# Mutating a nanobody against BcsQ

Target, cellulose biosynthesis protein BcsQ: MAIIALVAAKGSPGVTTSALACALTWHRRLVLAECDPAGGSLLAGFLGGTLDGPRGIGELAVGELRDGNLEATFWSQLVDLDAPKRERLLLPGVVDPAQAGSVTPLWQRFADFFTELDHGDPPYDVLVDCGRLHVPGPPWPLLRAASVVLVVTRARLPEVSATRALVRAIQRDFTEHRVAPGALRLLLVGGGHGRGEISKALQLPVIARLPHDPRTAEVLTLGGTVRVGRPLLRAASELEVPIGALLDRRRARLAWPVTQEVPNAV

Starting nanobody: QVQLVETGGGLVQPGGSLKLSCAASGSNFRLYSMGWYRQAPGKQRELVATMILNVASNSEDSVKGRFTISRDNAKNTVYLQMNSLKPEDTAVYYCNAAHILNPNGNYWGQGTQVTVSS

The site on BcsQ combines hydrophobic helix residues (L24, F46, L47) with loops around L51, D80 and V226. The binder's CDR2 meets the helices and the V226 loop, while CDR1 and CDR3 lie against the other two loops. Numbering is sequential along each chain and follows no antibody scheme.

All structures and binding outcomes here are computed, and none is measured. Each design is made from the current lead, initially the starting nanobody, and its mutations carry forward only if it becomes the new lead.

## CDR2 and the surrounding contacts

Design 1 is L53I+L101D. Binder L53 rests on target F46 and L47, and binder L101 on target L51, R55 and V79. With this pair, the binder ends up binding worse in the prediction. I53 keeps only target L47, while D101 keeps target L51, forms a salt bridge with R55 and loses V79. The charge pair may not repay the lost packing, though the two mutations are not separated here.

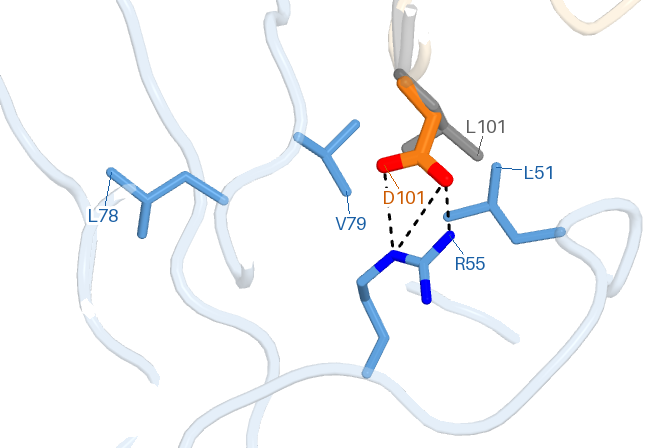
L101D beside target L51, R55 and V79, with the old side chain gray, the new one orange and target residues blue. Each close-up shows one of several predicted models, with close polar atoms joined by dashes; the text follows the consensus of the predictions, so the two can differ.

Design 2 is A56P+N58D. Binder A56 makes backbone hydrogen bonds with target V226 and V228 and touches R227, while binder N58 has no steady contact. Relative to the current lead, the pair keeps predicted affinity near baseline and is not retained. The pose shifts, and P56, which has no backbone NH, touches target V226 but loses the hydrogen bonds. A new salt bridge from D58 to target K85 may offset that loss.

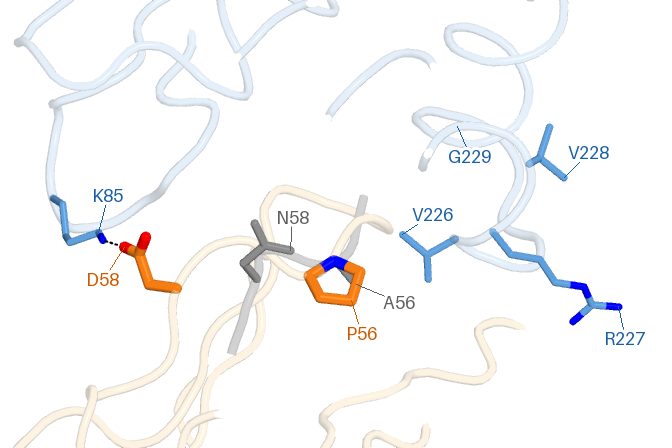
A56P+N58D with target K85, V226, R227 and V228.

Design 3 is R30I+L53V. Binder R30 lies against target T50, and binder L53 against target F46 and L47. In the model, the binder appears to bind about as tightly, so the lead stands. I30 still touches target T50, and V53 keeps target L47 but not F46. This pose seems to tolerate a shorter side chain at 53, unless the two changes cancel.

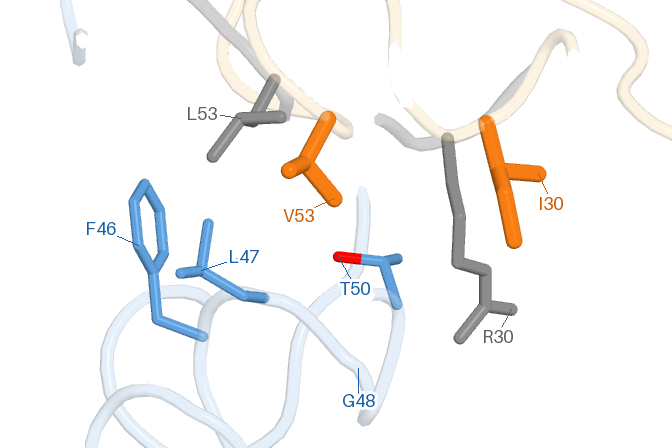
R30I+L53V with target F46, L47 and T50.

Design 4 is S57L+A98L. Binder S57 only grazes target V228, while binder A98 sits against target A83 and P84. This binder is predicted to grip the target far worse. No reliable pose emerges, so there are no new contacts to read. Leucine may be too large for the space alanine fills, but S57L could also be responsible.

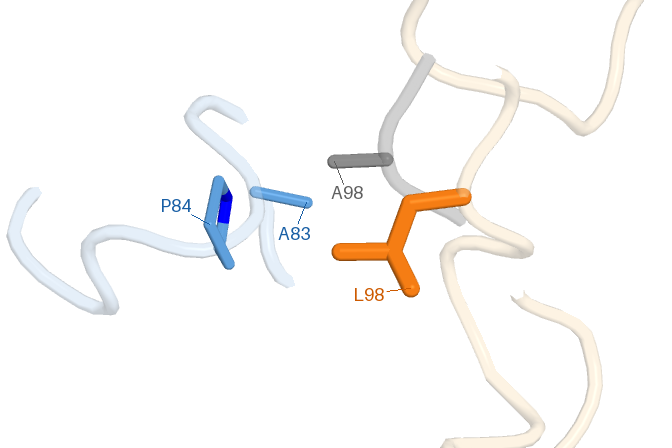
A98L with target A83 and P84.

Design 5 is S33W+V55N. Binder S33 touches target A83, and binder V55 lies on target L24 and V226. Once both mutations are in, the binder is expected to bind more loosely. In a shifted pose, W33 contacts target L47 and A83 and hydrogen-bonds to the D80 backbone, while N55 has no steady partner. Losing valine's hydrophobic contacts plausibly costs more than tryptophan adds.

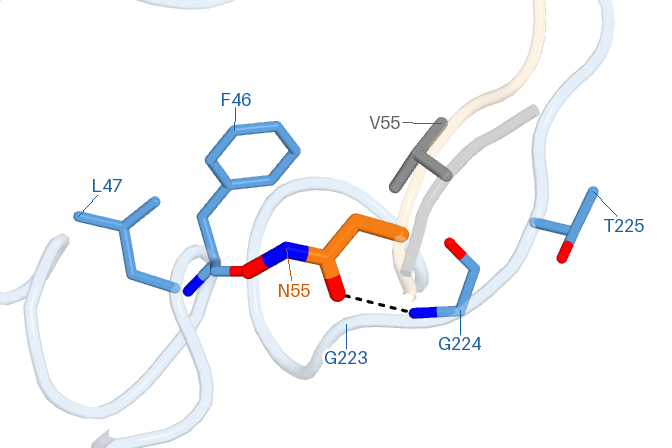
V55N, with the old binder laid onto the new pose, near target F46, L47 and G223 to T225.

## Along the target's D80 loop

Design 6 is L53I+I100R. Binder L53 contacts target F46 and L47, while binder I100 touches target V79 and pairs backbone to backbone with D80. The double substitution enhances predicted affinity and becomes the current lead. R100 keeps the old contacts and adds hydrogen bonds to the target backbone at D80 and L81, a natural role for a long hydrogen-bond donor. I53 now sits among target L24, F46 and L81, and binder N54 reaches target V219. Either mutation, or both, may supply the gain.

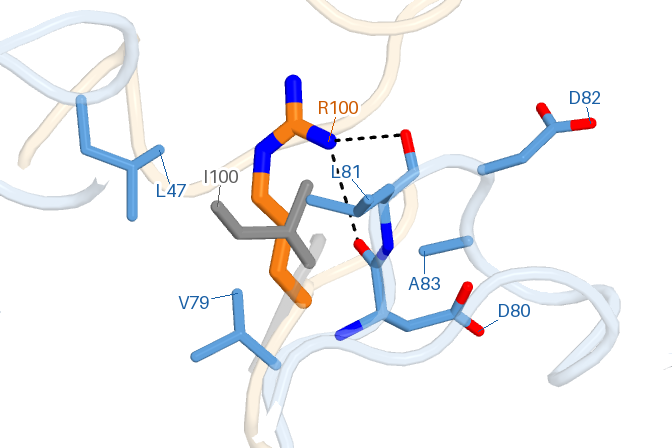
I100R with target V79, D80 and L81.

Design 7 is S33N. In the current lead, binder S33 touches target A83 and hydrogen-bonds to its backbone. With asparagine, the binder ends up with better predicted binding, and S33N joins the lead. N33 makes the same contacts, so these alone do not explain the gain. The benefit may be indirect: binder I53 gains target L20 and a backbone hydrogen bond with L81, although binder A56 loses its bond to target V228.

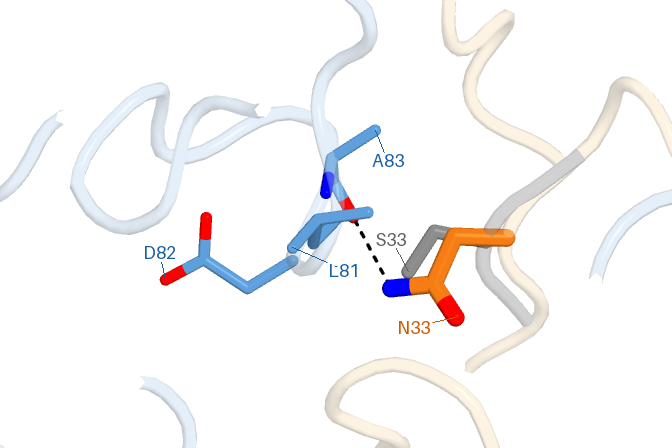
S33N with target L81, D82 and A83.

## The target's L51 loop and the nearby helices

Design 8 is L101D alone, replacing the leucine that lies on target L51, R55 and V79. Against the current lead, it sharply lowers predicted affinity. D101 keeps target L51 and hydrogen-bonds with D52 and R55, but loses V79. This partly hydrophobic patch probably suits leucine better than a carboxylate, which is costly to strip of water.

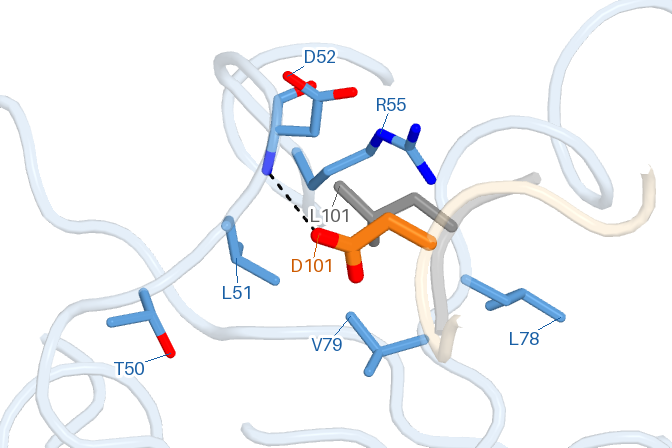
L101D with target L51, D52, R55 and V79.

Design 9 is L31N+N102S. Binder L31 only brushes target T50 and L51, and binder N102 has no lasting contact. The modelled binder appears to bind much less tightly. N31 grazes target L51 and S102 remains without a partner, so the local contacts explain little. Elsewhere, binder R30 loses a hydrogen bond to the target F46 backbone, and binder I52 leaves target L24 and R88.

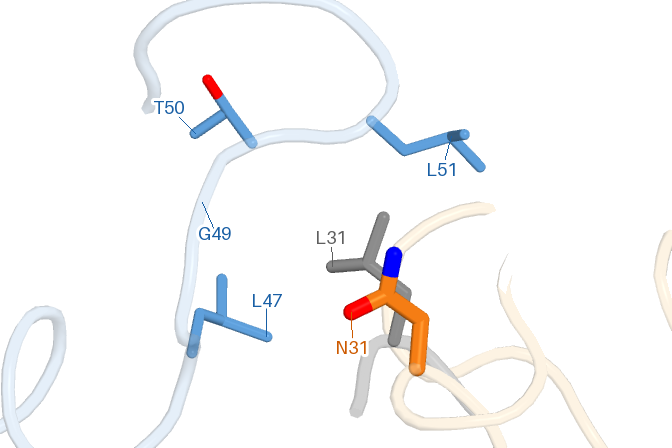
L31N with target L47, T50 and L51.

Design 10 is I52T. Binder I52 nestles against target L24, D82 and R88. With threonine, this binder is computed to grip the target far worse. T52 merely skims target L81, and neighbouring binder I53 loses target L20 and L24. The smaller, more polar side chain probably underfills the space and unsettles CDR2.

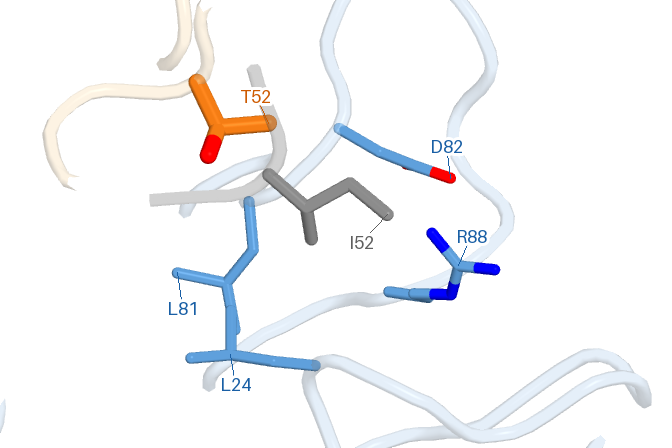
I52T with target L24, L81, D82 and R88.

Design 11 is L31G, removing a side chain in light contact with target T50 and L51. Once glycine is in place, the binder is predicted to bind far more loosely. G31 just grazes target T50, and binder R30 and I52 lose the same contacts as in design 9. Those losses also accompany L101D, so they are not specific to this position. Leucine's bulk may support the shape of CDR1 in a way that glycine and asparagine do not.

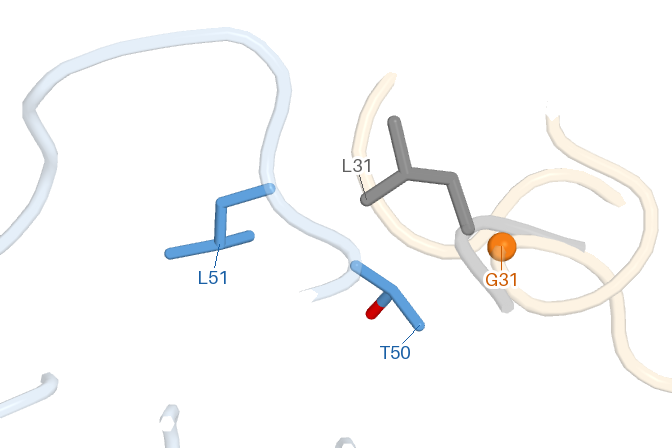
L31G with target T50 and L51.

## Between the target's V226 and D80 loops

Design 12 is N33M+M51L. Binder N33 touches target A83 and bonds to its backbone, while binder M51 rests on target T225. These substitutions greatly reduce predicted affinity. M33 contacts target D82 and A83 without the hydrogen bond, and L51 scarcely reaches target T225. Either loss could account for the drop.

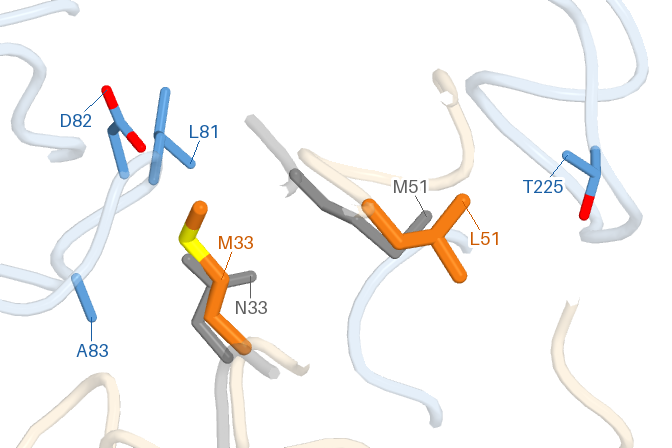
N33M+M51L with target D82, A83 and T225.

Design 13 is N54Y+L101Y. Binder N54 contacts target F46, G223 and G224 and hydrogen-bonds to the backbone at V219, G224 and V226. Binder L101 lies on target L51, R55 and V79. With both tyrosines, the binder ends up binding far worse in the model. The packing partners are unchanged, but Y54 loses the bonds to target V219 and G224. That loss, or the bulk of either ring, may be the cause.

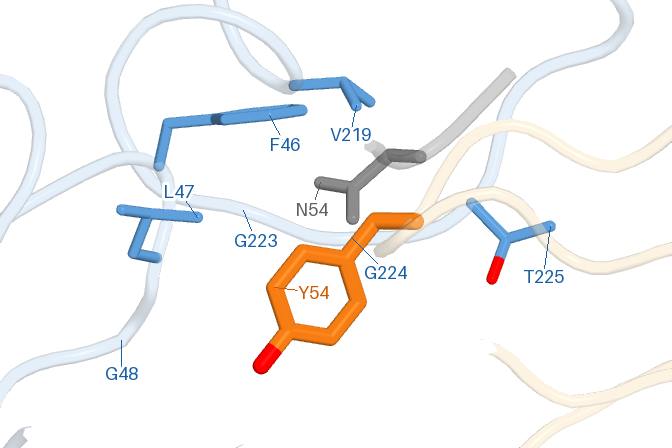
N54Y with target F46, V219, G223 and G224.

Design 14 is I53M+A56G. Binder I53 sits among target L20, L24, F46 and L81, and binder A56 shares a backbone hydrogen bond with target V226. Compared with the current lead, the pair raises predicted affinity and is carried forward. M53 keeps isoleucine's partners, including the backbone bond to target L81, while G56 loses the bond to target V226. Binder R30 gains a bond to the target G45 backbone and binder L31 meets target L47, though binder N54 lets go of target G224. Two more flexible residues may let the binder settle differently, but their shares are unresolved.

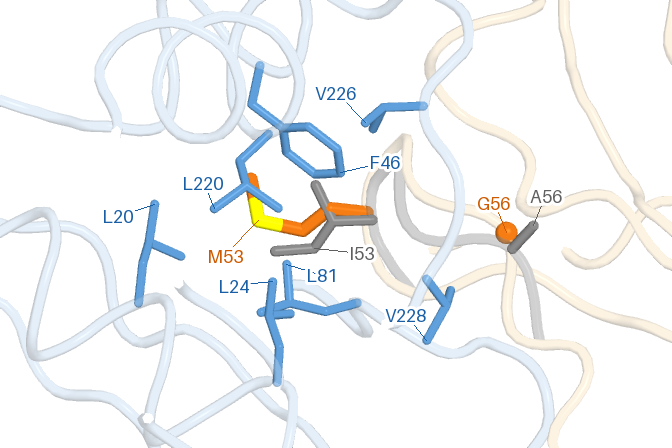
I53M+A56G with target L20, L24, F46, L81, V226 and V228.

Design 15 is L31I+G56R. Binder L31 now leans on target L47, and binder G56 brushes target V226 and V228. In the prediction, the binder appears to bind less tightly. I31 and R56 make essentially the same contacts as their predecessors, which leaves the decline unexplained.

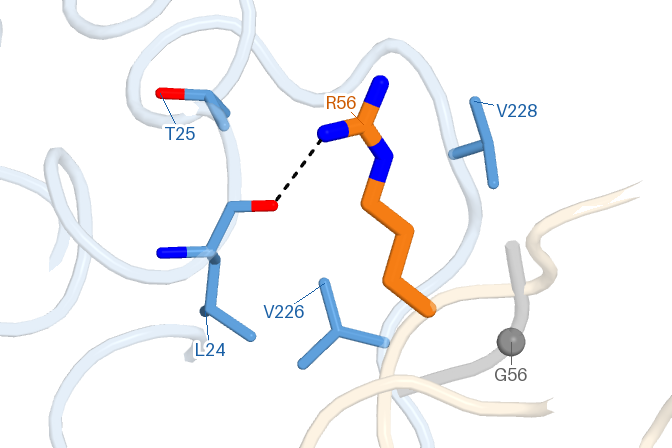
G56R with target L24, T25, V226 and V228.

Design 16 is R100M. Binder R100 touches target F46 and V79 and hydrogen-bonds to the backbone at D80 and L81. With methionine, this binder is expected to grip the target worse. M100 contacts target L47 and D80 and keeps the backbone pairing with D80, but the side-chain hydrogen bonds disappear. This suggests that arginine's polar tip matters as well as its length.

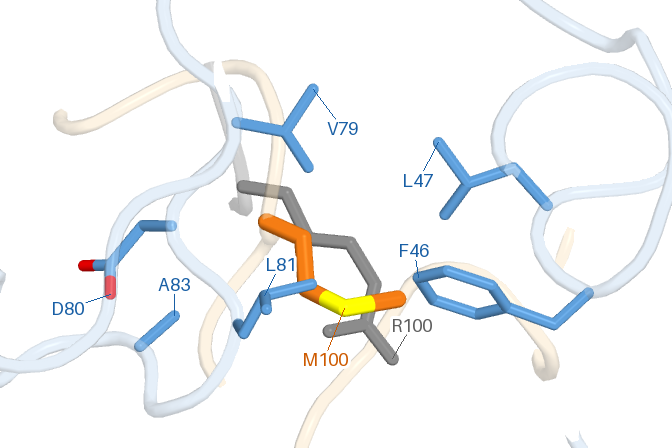
R100M with target F46, L47, V79, D80 and L81.

## The whole interface

The best design is design 14, which carries S33N+L53M+A56G+I100R relative to the starting nanobody and is predicted to bind far better than it, with a confidently modelled interface.

Final sequence: QVQLVETGGGLVQPGGSLKLSCAASGSNFRLYNMGWYRQAPGKQRELVATMIMNVGSNSEDSVKGRFTISRDNAKNTVYLQMNSLKPEDTAVYYCNAAHRLNPNGNYWGQGTQVTVSS

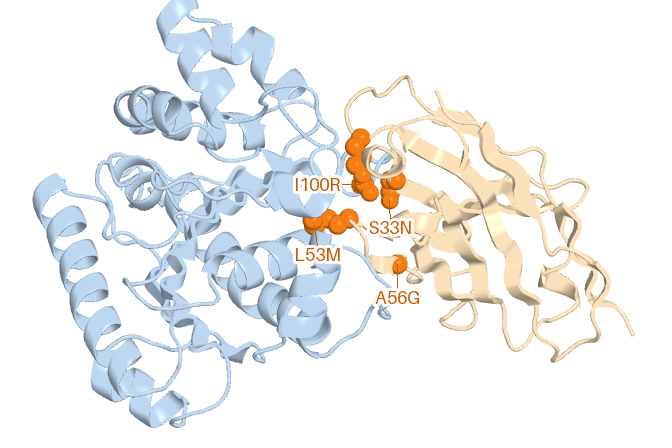
The final complex, with the target pale blue, the binder pale orange and the side chains that differ from the start as orange spheres.

Against BcsQ, the predictions favor a hydrophobic CDR2: isoleucine at binder position 52, methionine or isoleucine at 53 among target L20, L24, F46 and L81, and probably valine at 55. They favor side chains that can hydrogen-bond to the backbone of the target's D80 loop, namely asparagine at 33 and arginine at 100. Leucine is preferred at 101, against target L51, R55 and V79, and at 31, even where its contacts look slight.

The predictions disfavor threonine at 52, glycine at 31 and aspartate at 101. On weaker evidence from paired mutations, they also argue for keeping binder positions 54, 56 and 98 small, and against trading hydrophobic packing for a salt bridge.